# Changing a minibinder against an mRNA interferase

The target is an mRNA interferase from Actinomycetes.

Target sequence: MRRGEIHLADLGDPVGDEQALARPVLVLSAQPWLDSRPPVVAVVPITRTPGESPTHVEIEPGGSGLAATSYAKCEDLRAISPERLGRHFGIADDVVMTRIELITKRLLGLS

Starting binder sequence: SMSFAEFRRRLELLMIVFLQMNLTPEEKEKVAEAYEDLLEENEEQFSEDGEEGEVMKEIAKEMEEAYEKFMESQ

Co-folded model of the target and the binder:
């Protein structure tokens, strides 16, 4: 698993409606963490719904494997079991990853 | 005032970021400070006993171990 990969993920409550809650997510964890076969990984959910939030990062189709312009919602950063990661869509480019990292650090008061 | 669920979510998020993101030592100190500030501002609202207290103890133990490892690497 590589940092910046985009996967379909089950973000739902384990009760009942898991398929209805499946969403693309972007893997944000540092590569040394990912290489350790960790019990959880940090992910940023992706939506197709445009918003005006300054914490959303636009991701274009292409290397991402996404079918349309999409938005990583940095404010929704969470940890999930890698077992919840399914279909591999693709990988975000370095510009997207730099923007997500900057926004995430700003949300947490680090810069 | 903040619900226990949101308080727990924020504590867990700061710990995840501390452990999993590419942070400079200065940024790690800022995350640890944010974690302690969140505790100080909110912990008196919640019981130390029962299920909520046990969750807080587990998060605190994990964060303390992570911070000790960070300090040893400096």
């Amino acid at each position: 698993m590589r940092r910046g990969e985009i996967h379909l993920a089950d973000l739902g409550d384990p009760v009942g409606d898991e398929q209805a809650l499946a969403r693309p997510v972007l893997v944000l964890s540092a590569q040394p963490w990912l290489d350790s076969r960790p019990p959880v990984v940090a992910v940023v959910p992706i939506t197709r719904t445009p918003g005006e939030s300054p914490t959303h990062v636009e991701i274009e189709p292409g290397g991402s494997g996404l079918a349309a312009t999409s938005y990583a919602k940095c404010e929704d950063l969470r940890a999930i079991s890698p077992e919840r990661l399914g279909r591999h869509f693709g990988i975000a480019d370095d510009v997207v990853m730099t923007r997500i990292e900057l926004i995430t650090k700003r949300l947490l008061g680090l810069s | 005032s903040m619900s226990f669920a949101e308080f727990r979510r924020r504590l867990e998020l700061l710990m995840i970021v501390f452990l999993q993101m590419n942070l400079t030592p200065e940024e790690k100190e800022k995350v640890a400070e944010a974690y302690e500030d969140l505790l100080e501002e909110n912990e008196e609202q919640f019981s130390e006993d029962g299920e909520e207290g046990e969750v807080m103890k587990e998060i605190a133990k994990e964060m303390e171990e992570a911070y000790e490892k960070f300090m040893e690497s400096q």

The structures and binding effects below were all computed rather than measured, so however reasonable they look, they remain predictions.

## The end of helix 1 and the binder's loop

The Q20L mutant came out behind the starting design in the prediction. Q20, at the end of the binder's first helix, had hydrogen-bonded to the target's S29 and W33 and to the backbone of A42. It also lay against W33 and V41, while its own backbone bonded to that of A30. With leucine, the binder could not be placed reliably. Leucine is similar in size but has no amide, so the loss of side-chain hydrogen bonds is the likely cause.

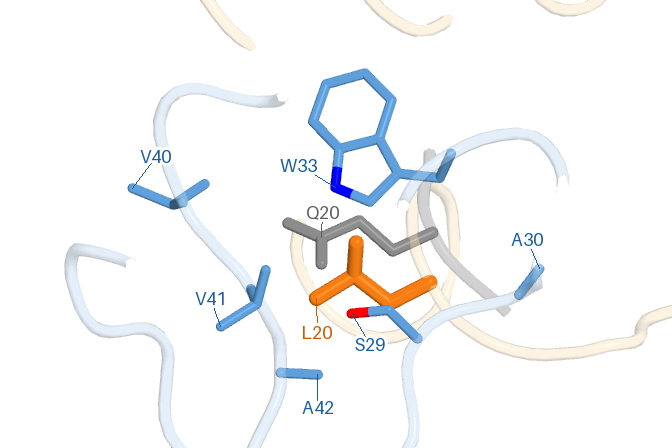
Q20L beside target residues S29, A30, W33 and A42, with the old side chain in gray, the new one in orange and the target's residues in blue. Dashes in these pictures mark polar contacts in a single prediction; some don't hold up in repeat predictions, and the text doesn't count them.

Changing L13Y and M21S together lowered predicted affinity. The binder's L13, in helix 1, had rested on the target's L77 and L108, and M21, in the following loop, on the target's L28 and T104. The mutant had no dependable bound structure. Tyrosine brings a rigid ring and a hydroxyl to a greasy patch, and serine removes most of methionine's nonpolar surface, so either could have been responsible.

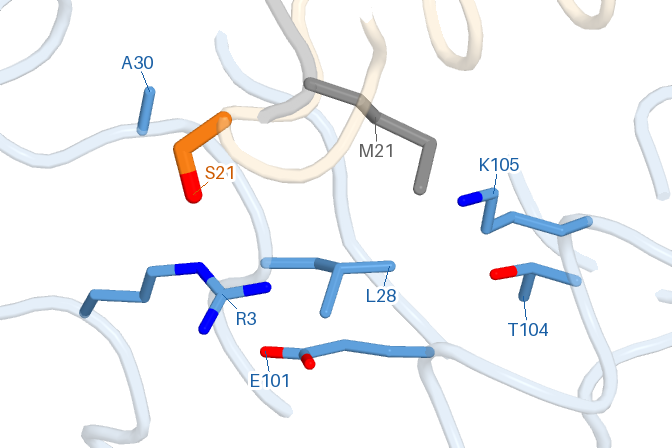
The M21S change, with target residues including L28, E101, T104 and K105.

L13A with E27Q was disfavored by the calculation, and its position on the target was uncertain. Alanine is probably too short to cover the two target leucines as L13 had. E27, in the binder's second helix, had formed a salt bridge with the target's K105, and glutamine keeps the shape but loses the charge. The two effects could not be separated.

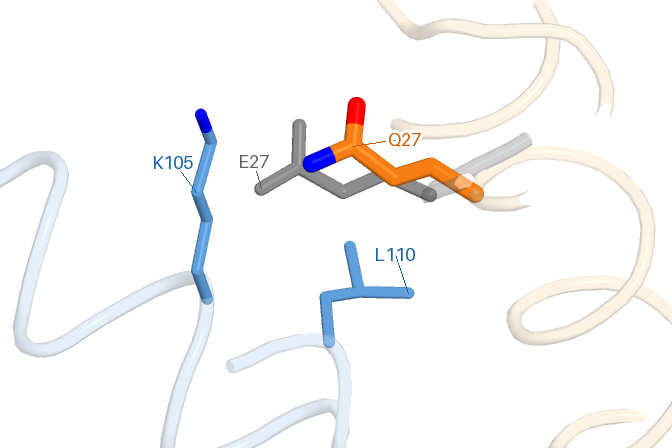
The E27Q change, with the target's K105 and L110.

Predicted affinity also fell with Q20F, which gave no trustworthy binding mode. An aromatic ring might seem a good partner for the target's W33, but phenylalanine, like leucine, cannot replace glutamine's side-chain hydrogen bonds. This site appeared to need polar complementarity more than extra hydrophobic area. The starting sequence remained the working design.

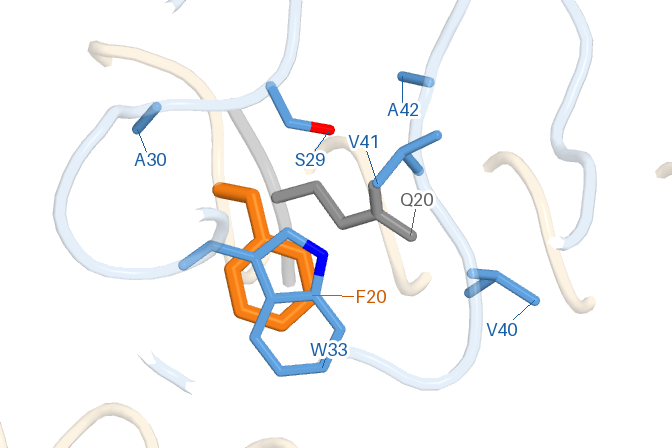
The Q20F change, with target residues including S29, W33, V41 and A42.

## Helix 2, away from the target

The A32K mutant came out ahead in the prediction and became the working design. Position 32 is in the binder's second helix, and neither alanine nor lysine there kept up any contact with the target, so the contacts do not explain the gain. A lysine might suit this glutamate-rich binder by offsetting some of its negative charge, but that is only a guess.

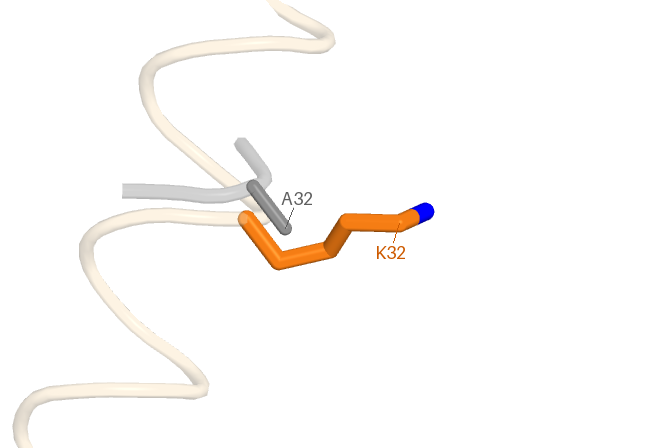
The A32K change, with no target residue near enough to be drawn.

## Around the binder's loop

The calculation disfavored L19I plus L23V relative to the new working design. Near the end of helix 1, the binder's I19 still leaned on the target's W33, as L19 had. In the loop, L23 had grazed the target's K105 and L110, whereas the shorter valine brushed only K105. The binder's M21 also lost a contact with the target's E101. Both new residues branch close to the backbone, which may have shifted the loop, though neither was tried alone.

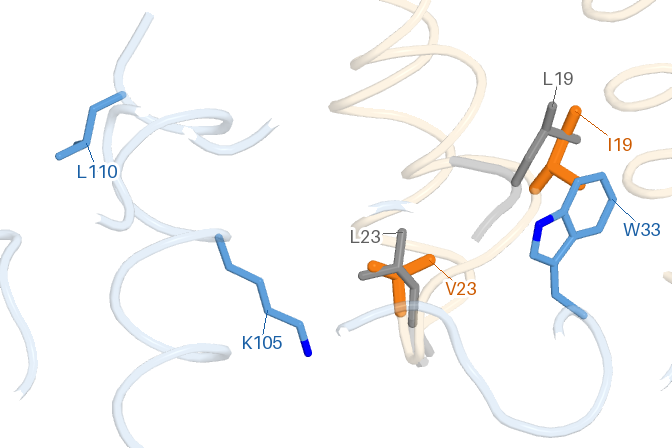
The L19I and L23V changes, with the target's W33, K105 and L110.

L19M combined with Q20L came out far behind in the prediction. In the working design, the binder's L19 touched the target's W33, and Q20 nestled among S29, W33, V41 and A42 with its hydrogen bonds intact. No convincing complex emerged for the mutant. Since Q20L had already done harm alone, the missing amide probably accounted for much of this, and little can be concluded about methionine at 19.

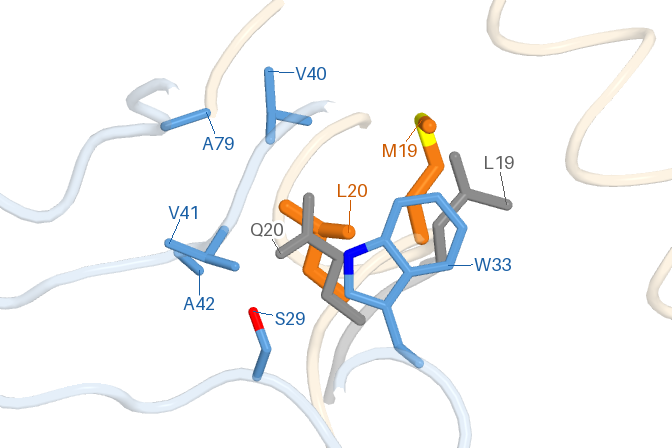
The Q20L and L19M changes, with target residues including S29, W33, A42 and A79.

Pairing Q20L with V31M sent predicted affinity sharply down, again without a reliable placement. The binder's V31, in helix 2, had sat against the target's L110. Methionine is longer and more flexible and might fit there less neatly, but any such effect was confounded by the removal of the Q20 amide.

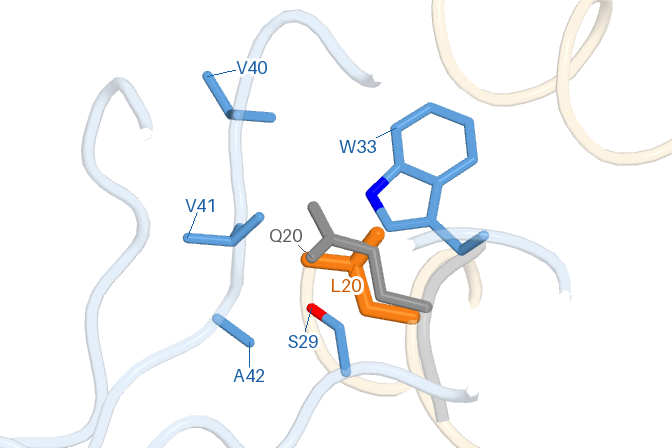
The Q20L change, with the target's S29, W33, V40, V41 and A42.

M21F on its own was strongly disfavored by the calculation. The binder's M21 had lain across the target's L28, E101 and T104, and with phenylalanine the modelled complex became uncertain. Both residues are hydrophobic, so shape is the more plausible explanation: methionine can bend to follow a surface where a flat ring cannot. Together with the earlier mutant containing M21S, this suggested a preference for a flexible, medium-sized side chain.

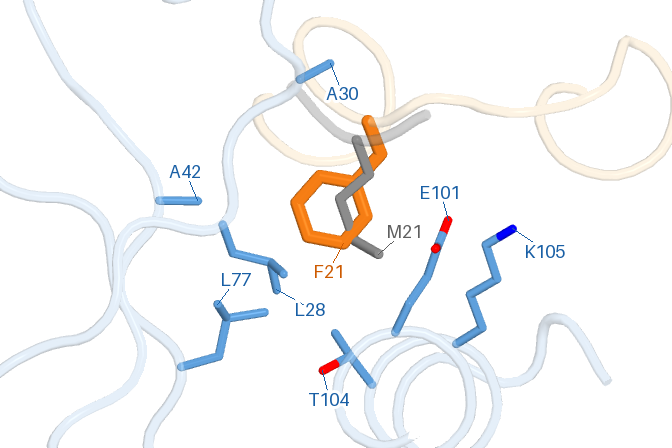
The M21F change, with target residues including L28, E101, T104 and K105.

## Contacts with the target's A79 and L110

The mutant carrying I16V and K30N fell behind in the prediction, and its bound arrangement was unclear. I16, in the binder's first helix, had rested on R78 and A79 in a target strand, and valine, one carbon smaller, might cover them less well. The binder's K30, in helix 2, made only glancing contact with the target's L110, but asparagine is a poorer helix former than lysine. Either change could have contributed.

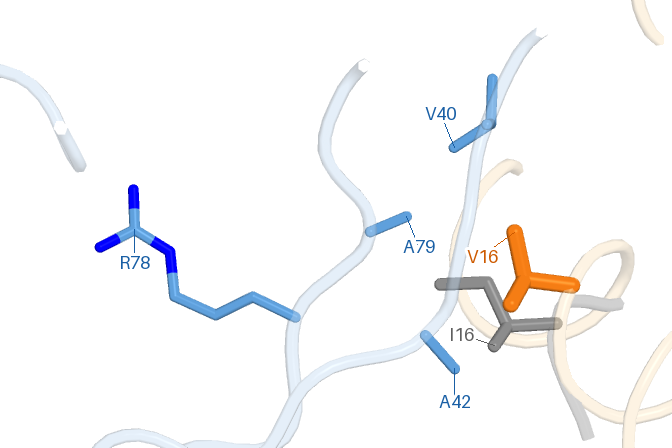
The I16V change, with the target's V40, A42, R78 and A79.

K30Q alone left predicted affinity essentially unchanged. The glutamine skimmed the target's L110 and S111, much as lysine had skimmed L110. The positive charge therefore seemed dispensable at this peripheral position, at least when the replacement was long and comfortable in a helix. The working design still carried only A32K.

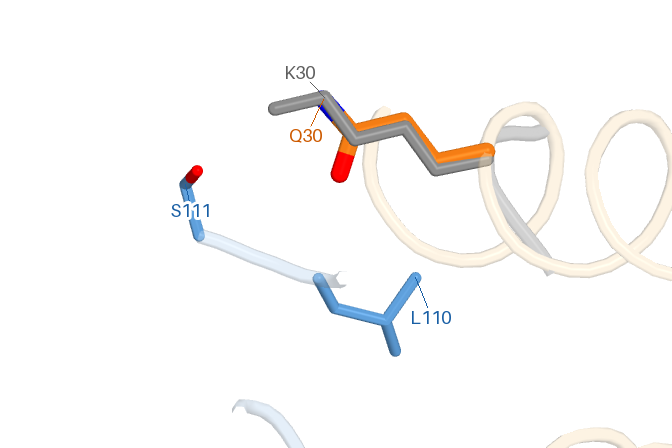
The K30Q change, with the target's L110 and S111.

## Helix 1 along the target's L77, and helix 3

With L13M and M63F, predicted affinity rose a great deal, and both changes entered the working design. The binder's M13 kept the contacts that leucine had made with the target's L77 and L108. Position 63, in the binder's third helix, had no lasting contact with the target before or after. Elsewhere, the binder's I16 picked up the target's L77, while M21 lost L28 and T104, and N22 lost A30.

Those shifts suggest that the binder settled a little differently. Methionine may adapt to the leucine patch in a way that tyrosine and alanine could not, or F63 may have altered the packing of the binder's own helices. Because the changes came together, neither can take the credit.

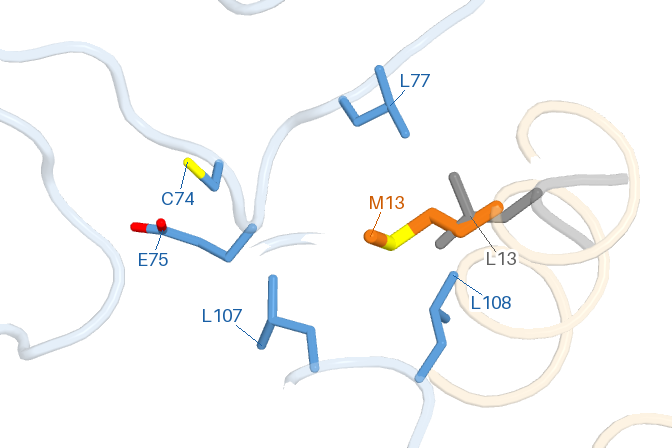
The L13M change, with target residues including L77, L107 and L108.

R9H was favored by the calculation and was carried forward as well. R9, earlier in the binder's first helix, had hydrogen-bonded to the backbone of the target's E75. Histidine instead lay against D76 and bonded to the backbone of L77, and the binder's M13 gained a contact with the target's L107. Arginine might look like the natural choice beside two acidic residues, but it had formed no salt bridge with them. The compact ring probably helped by offering both a hydrogen bond and a close fit.

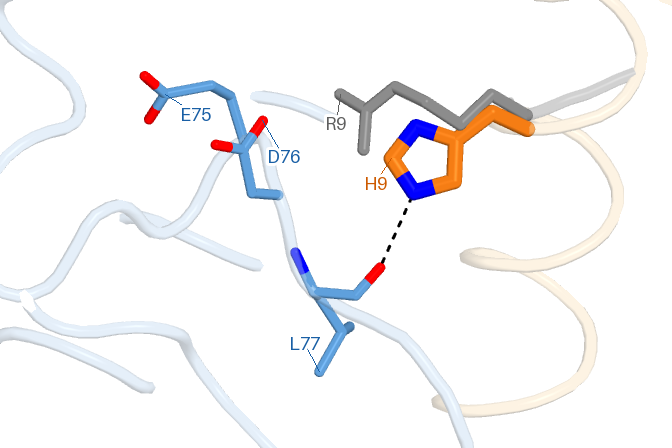
The R9H change, with the target's E75, D76 and L77.

## The interface around the target's L110 and W33

V31I with F70W came out about level with the working design in the prediction, and neither change was kept. The binder's I31 touched the target's L110 as valine had, and the neighboring K30 settled against L110 too. Position 70, in the binder's third helix, had no sustained contact with the target as either aromatic residue. The extra bulk seemed to be accommodated without benefit.

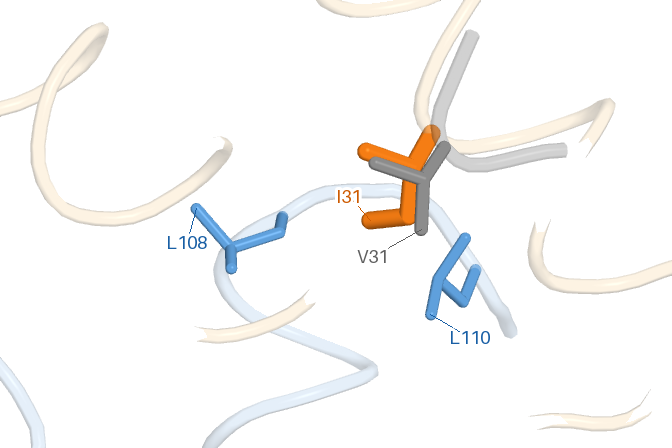
The V31I change, with the target's L108 and L110.

When Q20F was tried in the current working design, predicted affinity dropped steeply. The binder's Q20 had still been hydrogen-bonding to the target's S29, W33 and the backbone of A42, and the phenylalanine mutant again could not be positioned with any certainty. The gains made elsewhere apparently could not make up for losing this polar anchor.

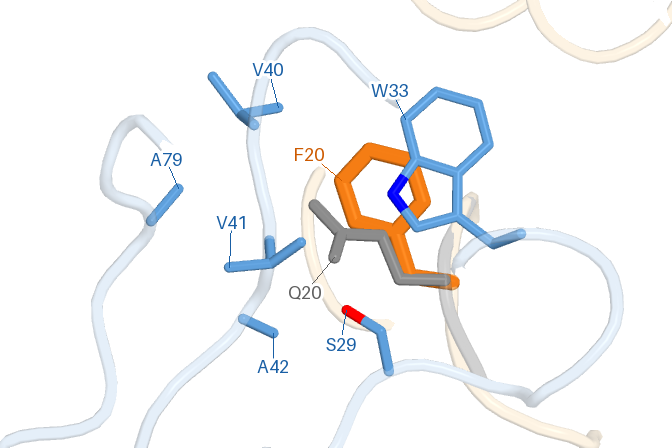
The Q20F change, with target residues including S29, W33, A42 and A79.

The calculation had no real preference between the working design and a mutant with K30Q and V31I, so these changes were dropped. The binder's Q30 lightly brushed the target's L110 and S111, and I31 stayed on L110. The binder's E27 gained a contact with L110, while M13 lost its contact with L107. As before, conservative changes at 30 and 31 rearranged contacts without a net predicted gain.

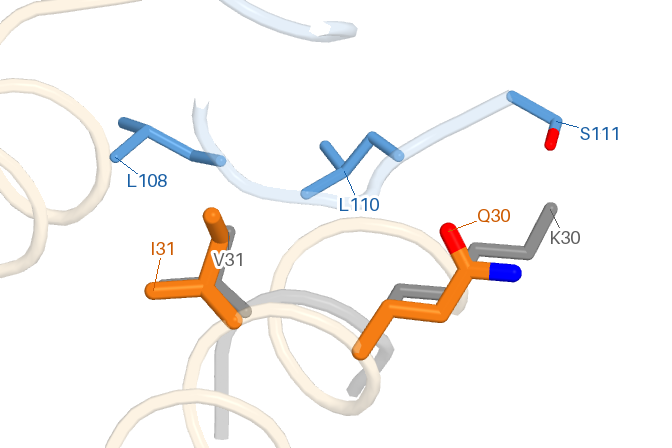
The V31I and K30Q changes, with the target's L108, L110 and S111.

## The complex as a whole

The best design overall carried R9H, L13M, A32K and M63F. It came out far ahead of the starting design in the prediction, with a confidently modelled interface.

Final binder sequence: SMSFAEFRHRLEMLMIVFLQMNLTPEEKEKVKEAYEDLLEENEEQFSEDGEEGEVMKEIAKEFEEAYEKFMESQ

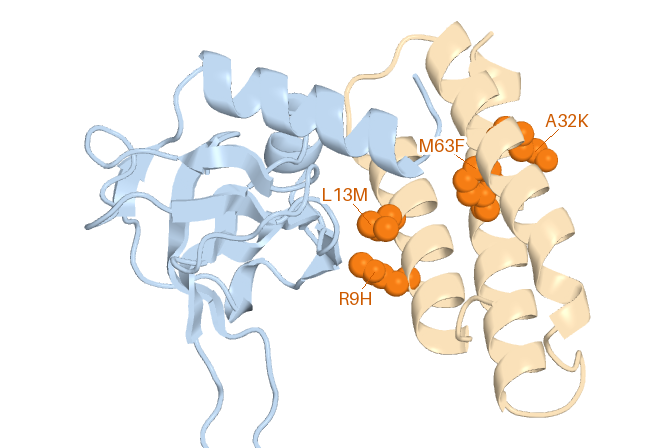
The whole final complex, with the target in pale blue, the binder in pale orange and the side chains that differ from the start as orange spheres.

## What this target wants from a binder

The predictions favor glutamine at binder position 20, hydrogen-bonded to the target's S29, W33 and A42 backbone, with L19 resting on W33 beside it. They also favor a nonpolar face on helix 1: the binder's M13 on the target's L77, L107 and L108, L14 and V17 on L108, and I16 on A42 and L77 through A79. At binder position 9, histidine was preferred to arginine, fitting against the target's D76 and bonding to the L77 backbone.

Beyond that helix, the favored design kept a flexible M21 against the target's E101, an acidic E27 paired with K105, and V31 on L110. Glutamine at binder position 30 and isoleucine at 31 were tolerated. K32 helped without touching the target, and F63 was part of a favored pair, so positions outside the interface deserve attention too.

The clearest things to avoid, by these predictions, are leucine or phenylalanine at binder position 20 and phenylalanine at 21. Tyrosine or alanine at 13, valine at 16, serine at 21 and loss of the charge at 27 also look risky, although each was seen only alongside another change.